Substitutions in a nanobody against a putative gamma-glutamylcyclotransferase

The nanobody covered a surface of helices and loops, rich in aromatic and acidic side chains, on a putative gamma-glutamylcyclotransferase from Draconibacterium. All structures and effects described here come from a prediction model and may not reflect real binding.

Target sequence: MINVFVYGSLLFPEIADGLCGQTVKSEVATLKGFARVAIKGADYPAIIPMKNSEVKGKVLLHLNEKAIGLLAFYEGNEYKIVPVEVETDSLIINAIAFVWKAGYEFLEDFDWNKAQFKSESLEFYRDEIIPATVKEYYNQ

Starting nanobody: EVQLVESGGGLVQAGGSLRLFCAASGFTFSSYIMAWLRQAPGKRREWVALIYTDGSTKYADSVKDRFTISRDNAKNTVSLQMNSLKPEDTAIYFCARLVPGASLLWGQGTQVTVSS

Folding the sequences together gives this model.
């Protein structure tokens, strides 16, 4: 059982639950020492180490091996898995996060826009991308 | 460096046809679902067609039976054959890489203009 800190598309239950095939328990959480940035030509974000910065997101709780496999496949190889501590209202929780590794030249110098993602991208992810991801995962 | 470069756009009369091409580089092309998206003036970007790694396809209702997506894994290309074009098909068309990979990443686009 592993906790995962999420900060982009997986903030939305339509995506996280759809990918994992079940309702995923989560809590609002903060990751210190990182900044979230938009990615050039993409609608999903990255996080990178950055002193005196923090990322507000969620921790997905108690994910099993099957769910972790799906998440890792969904994230692909532009990210590395990094052990992190995240702060909730009541606790510090050990988790993993998917931290950008592909190169900073692909990143914008501004934050990812969650509201824009919700209005412009969420329906396509829910209805097409996530089902397609699950299909591809089980066909490999 | 991941690159998606679209070409083949242009001006065409209603009822005509165009074929768009996308050249992909910088990733293992055969392992990704590929897509075409479009964005008309004043409208949000919408998906048009998907092609899975096994070659199976899916289309938006607005283009079904008129458009055909295909891929050539040997050449790292995706194409979109567009037939029976309508003025409402006027848009910038983007090649996109979907999964795996946190998801939607797209190129610079190619303009398609359908005149009446």
């Amino acid at each position: 059982m592993i906790n995962v800190f999420v900060y982009g598309s997986l903030l939305f239950p339509e995506i996280a639950d759809g990918l994992c095939g079940q309702t995923v328990k989560s809590e609002v959480a903060t990751l210190k020492g990182f900044a979230r940035v938009a990615i050039k030509g993409a609608d999903y974000p990255a996080i990178i180490p950055m002193k005196n910065s923090e990322v507000k997101g969620k921790v997905l709780l108690h994910l099993n091996e099957k769910a972790i496999g799906l998440l890792a496949f969904y994230e692909g190889n532009e990210y590395k898995i990094v052990p992190v501590e995240v702060e909730t209202d009541s606790l510090i929780i050990n988790a993993i996060a998917f931290v950008w590794k592909a190169g900073y030249e692909f990143l914008e110098d501004f934050d990812w826009n969650k509201a824009q993602f919700k209005s412009e991208s969420l329906e396509f992810y829910r209805d097409e991308i996530i089902p397609a991801t699950v299909k591809e995962y089980y066909n490999q | 460096e991941v690159q998606l470069v679209e070409s083949g756009g242009g001006l065409v009369q209603a009822g005509g046809s165009l074929r768009l091409f996308c050249a992909a580089s910088g990733f293992t092309f055969s392992s990704y679902i590929m897509a075409w998206l479009r964005q008309a003036p004043g409208k949000r970007r919408e998906w048009v067609a998907l092609i899975y790694t096994d070659g199976s396809t899916k289309y938006a209702d607005s283009v079904k039976d008129r458009f055909t997506i295909s891929r050539d894994n040997a050449k790292n290309t995706v194409s979109l054959q567009m037939n029976s074009l309508k003025p409402e098909d006027t848009a910038i068309y983007f090649c996109a890489r979907l999964v795996p990979g946190a998801s939607l990443l797209w190129g610079q686009g190619t303009q398609v203009t359908v005149s009446s």

Numbering is sequential along each chain and follows no antibody scheme. Each mutant was made from the working design, the best so far, and compared with it.

Relative to the starting nanobody, S31D/A102P/S103G/L104S made the predicted interaction stronger, and all four substitutions were kept. In CDR3, P102 lay against target Y44, Y74, E75 and Y79, while G103 and S104 gave up side-chain packing, though S104 still hydrogen bonded to target D43 and Y125. Position 31, in CDR1, made no lasting contact either way. No single substitution could be credited.

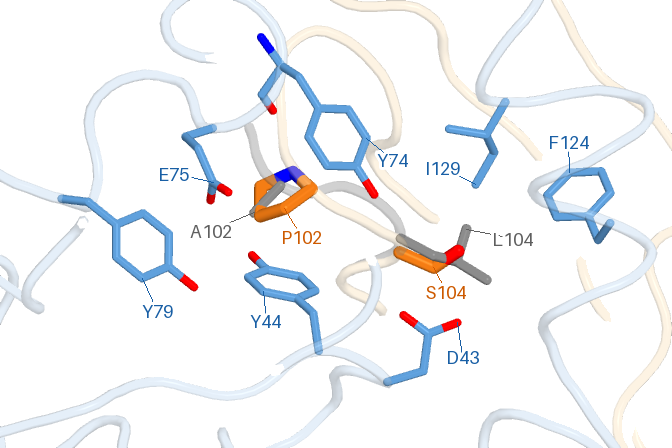
A102P and L104S, with old side chains in gray, new ones in orange, and target residues including D43, Y44, Y74 and F124 in blue. These views use one predicted model apiece and draw its polar contacts as dashes; only those that persist from model to model count as bonds in the text.

I33V, in CDR1, was expected to improve binding and was carried forward. Both side chains rested on target E136, but with valine, binder T53 and S56 formed hydrogen bonds to target E136 and K135. The smaller residue may have let neighboring CDR2 settle against that helix.

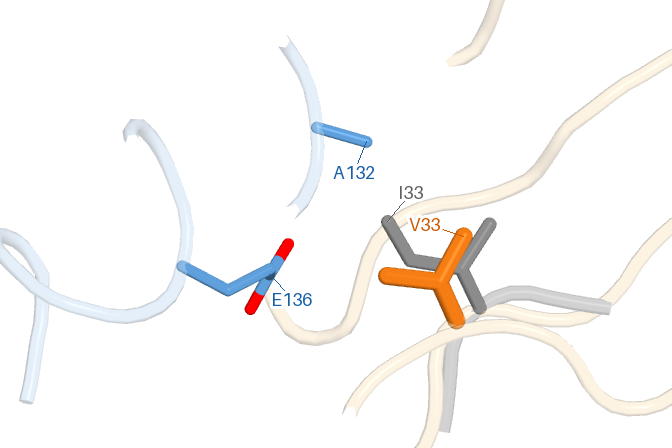
I33V beside target A132 and E136.

With R97Y, in CDR3, predicted binding fell sharply. Arginine had formed a salt bridge with target E78, whereas the neutral tyrosine only grazed E78 and Y44. Binder S104 also lost its hydrogen bonds to target D43. The charge pair probably helped hold the loop in place, and R97 stayed.

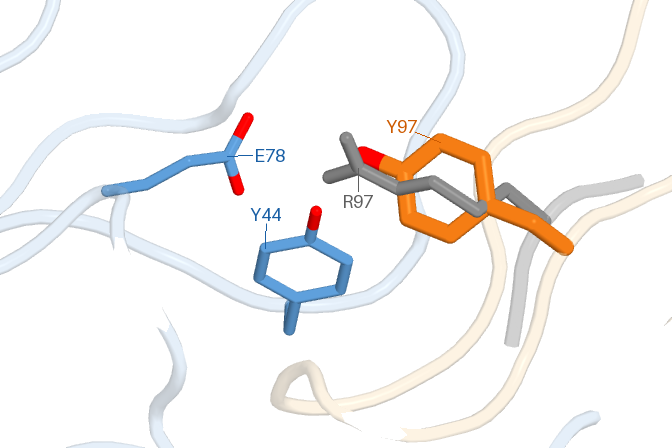
R97Y near target Y44 and E78.

It seemed that S104P left predicted affinity higher, so it joined the working design. Serine had hydrogen bonded to target D43 through its backbone. Proline, which has no backbone NH to donate, instead packed against target D43 and Y125, and binder L98 reached target I129. Added packing and a stiffer loop may have outweighed the lost bonds.

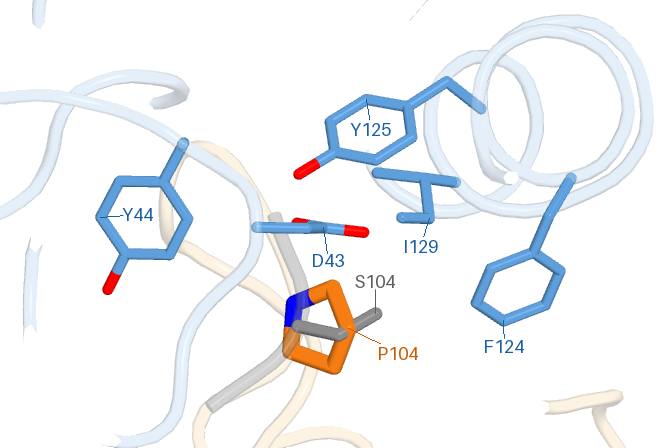
S104P among target D43, Y44, F124, Y125 and I129.

The S56H mutant was set against the working design, and its modelled binding was indistinguishable. The CDR2 serine had hydrogen bonded to target K135, while histidine found no stable partner. That bond apparently contributed little, and the substitution was not adopted.

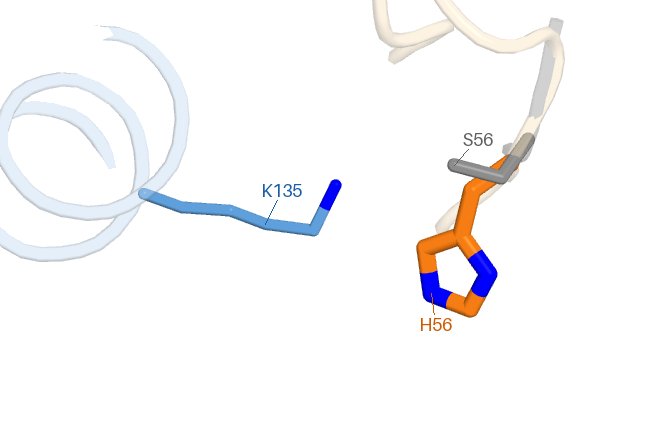
S56H near target K135.

Relative to the working design, G103R made the predicted interaction much weaker and was dropped. Glycine had only brushed target D43, Y44, Y125 and I129. Arginine gained a hydrogen bond to target Y44 and a salt bridge with E78, but binder S56 and K58 lost contacts elsewhere. Accommodating the long side chain may have shifted the nanobody.

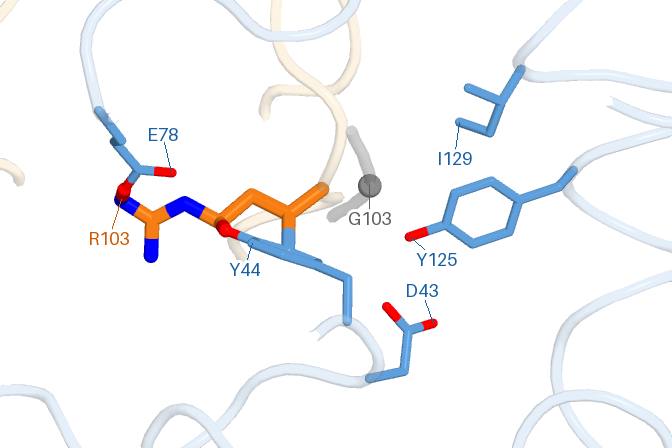
G103R among target D43, Y44, E78, Y125 and I129.

Y32H/Y52V/T53K/P104M was expected to weaken binding greatly and was discarded. M104 restored backbone hydrogen bonds to target D43 and packed on F124, Y125 and I129. In CDR2, however, V52 lost the tyrosine's packing on target A132 and K135, and K53 lost the threonine's hydrogen bonds to E136. Position 32 had little contact either way. The cost could not be assigned to one substitution.

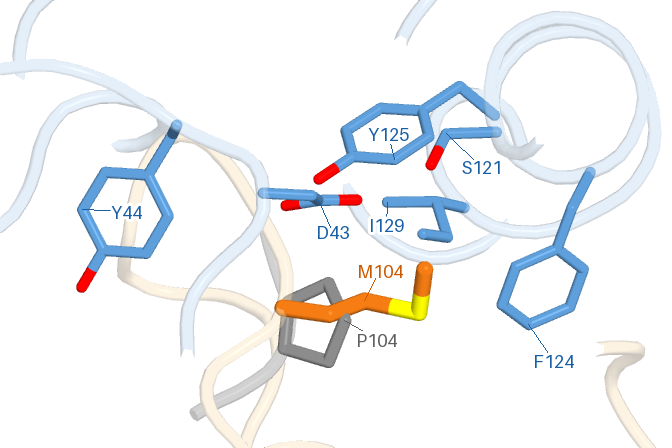
P104M among target residues including D43, F124, Y125 and I129.

With V33I/L105K, predicted binding went up, and both substitutions were kept. The restored isoleucine only skimmed target A132 and E136, and binder Y52 and T53 lost contacts with that helix. In CDR3, K105 lay loosely along target I39 to A42 and near Y44 and E78, without a salt bridge. A positive charge may suit this acidic neighborhood, but the contacts did not explain the gain, and lysine was not tested alone.

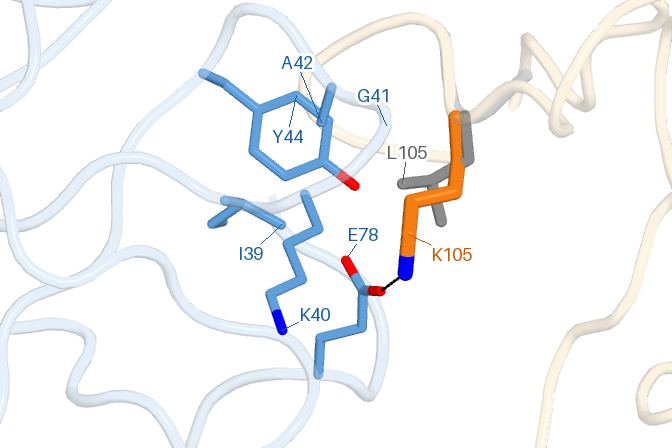
L105K beside target I39 to A42, Y44 and E78.

G103D appeared to leave predicted affinity far lower and was rejected. The model could not place this mutant with confidence, so its contacts could not be interpreted. Aspartate would plausibly have added both bulk and an unwelcome negative charge near target D43.

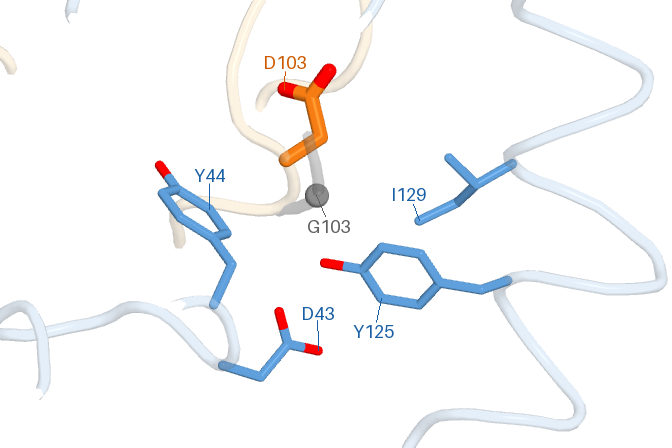
G103D with target D43, Y44, Y125 and I129.

When the I33V/R97K/L98F/P104I mutant was compared with the working design, its modelled binding was far inferior, and it was set aside. V33 again rested on target E136, and F98 extended leucine's packing on target F124 and I129 to E128 and A132. But K97, despite its charge, did not keep the salt bridge with target E78, and I104 made only glancing contacts. Binder framework W106 also lost its backbone hydrogen bond to target G41. The missing bridge echoed R97Y, though any of the substitutions could have contributed.

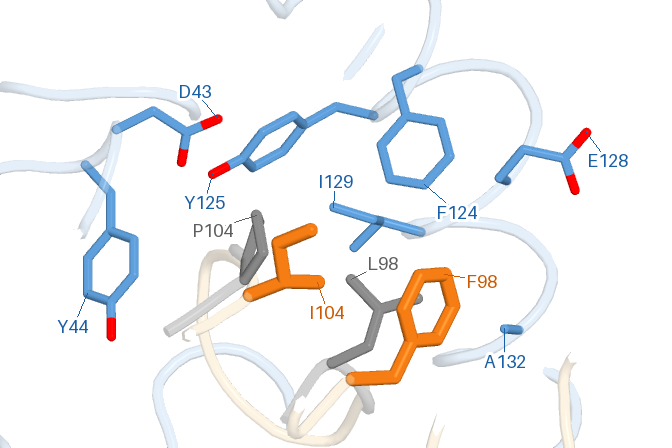
P104I and L98F with target residues including D43, F124, Y125, E128 and I129.

G103F made the predicted interaction much weaker than that of the working design, so glycine stayed. The ring packed on target F124 and I129, but binder L50 and L98 both lost hold of F124. Phenylalanine seemed to compete for a hydrophobic surface that the nanobody already used.

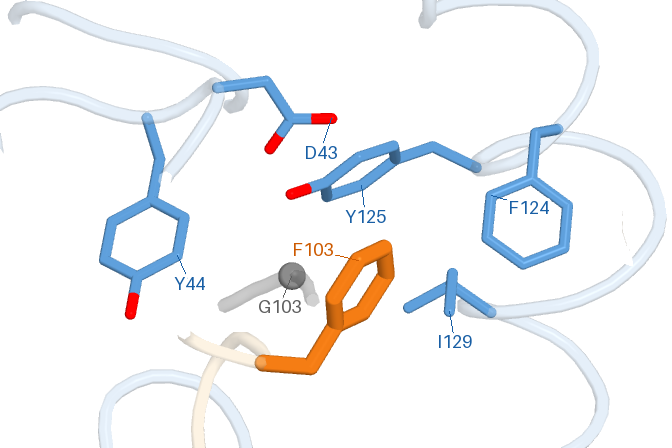
G103F among target D43, Y44, F124, Y125 and I129.

The reversion P102A was expected to weaken binding substantially and was not kept. Proline had packed on target Y44, Y74 and E75. Alanine packed on Y44 and Y79 and added backbone hydrogen bonds to Y74, yet these did not compensate. This isolated proline's value in the working design, which may come from restraining the loop as well as fitting between the tyrosines.

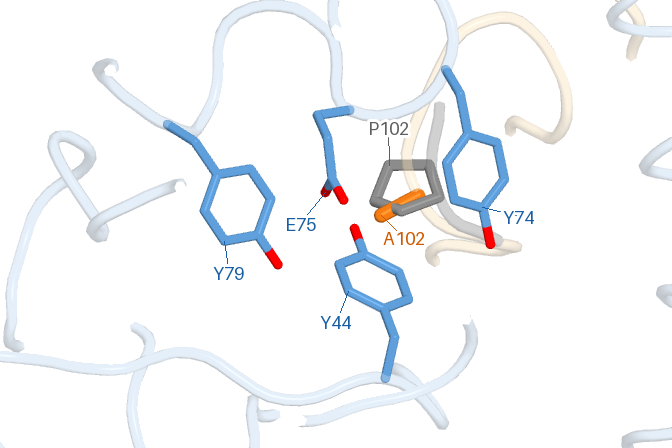
P102A among target Y44, Y74, E75 and Y79.

With P102M, predicted binding dropped steeply, and proline was retained. Methionine touched target Y44, E75 and Y79, but lost the packing on Y74 and the backbone hydrogen bond to Y125. With both a smaller and a longer replacement faring poorly, the ring's shape and rigidity seemed to matter more than hydrophobicity alone.

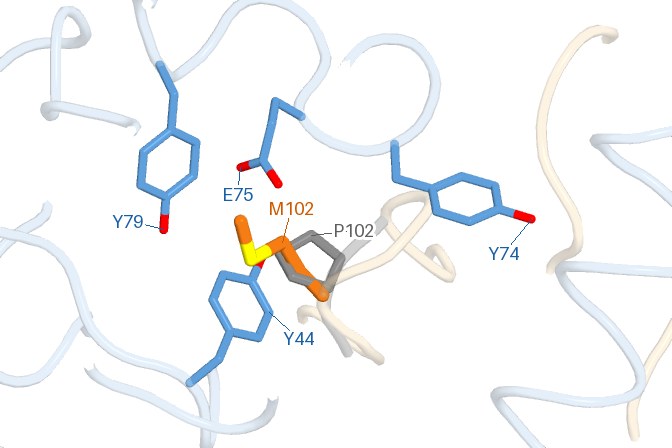
P102M among target Y44, Y74, E75 and Y79.

V99T, in CDR3, seemed to leave predicted affinity lower and was not adopted. Valine had packed on target I129, A132, T133 and E136. The similarly shaped threonine hydrogen bonded to T133 and touched F73, but lost I129 and A132. A hydroxyl was probably a poor exchange for a methyl group against this largely nonpolar patch.

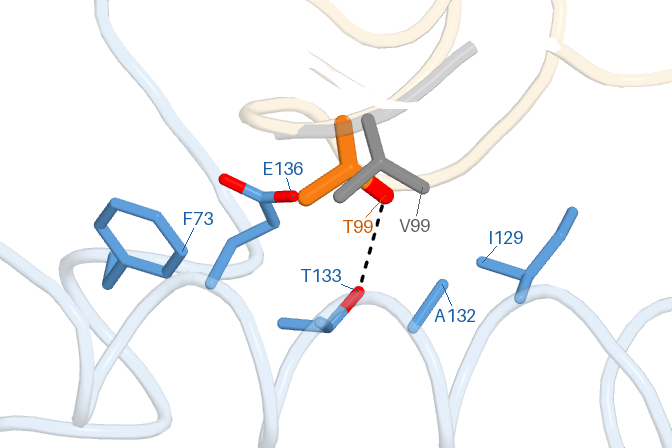
V99T among target F73, I129, A132, T133 and E136.

G103R was tried again, now in the working design carrying I33 and K105, and its modelled binding was far inferior, so it was again dropped. This time arginine formed a salt bridge with target E75, hydrogen bonded to Y79 and lay among the tyrosines. Meanwhile binder E1, R44 and K58 lost contacts with target F106, S119 and E128, suggesting that the local gains disturbed the wider fit.

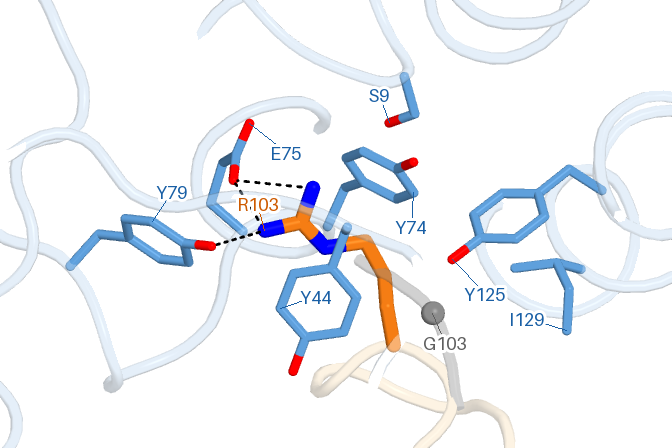
G103R among target residues including Y44, Y74, E75, Y79 and Y125.

The best design overall carried S31D/A102P/S103G/L104P/L105K. It had a confidently modelled interface and was predicted to bind far better than the starting nanobody.

Final nanobody: EVQLVESGGGLVQAGGSLRLFCAASGFTFSDYIMAWLRQAPGKRREWVALIYTDGSTKYADSVKDRFTISRDNAKNTVSLQMNSLKPEDTAIYFCARLVPGPGPKWGQGTQVTVSS

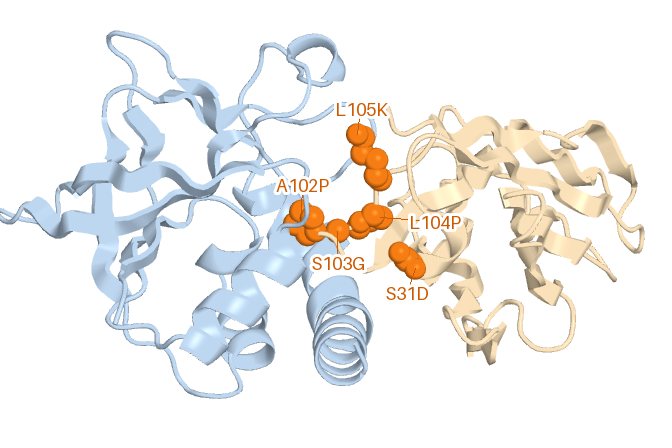
The final complex, with the target in pale blue, the nanobody in pale orange and the side chains that differ from the start as orange spheres.

For this target, the predictions favored a compact CDR3 with proline at 102 against target Y44 and Y74, glycine at 103, and proline at 104 against target D43 and Y125. They favored arginine at 97 to pair with target E78, and nonpolar valine at 99 on the helix bearing target I129 and A132. Lysine at 105 belonged to the best design, though its own contribution was unresolved.

Around these, the modelled interface rested on binder residues that were never varied alone: W47, L50 and L98 on target F124, K58 paired with target E128, P100 on target F73, and W106 on target G41 to D43. The predictions argued against bulky or charged residues at 103, replacing P102 or R97, and adding polarity at 99, even when the new residue brought a hydrogen bond or salt bridge of its own.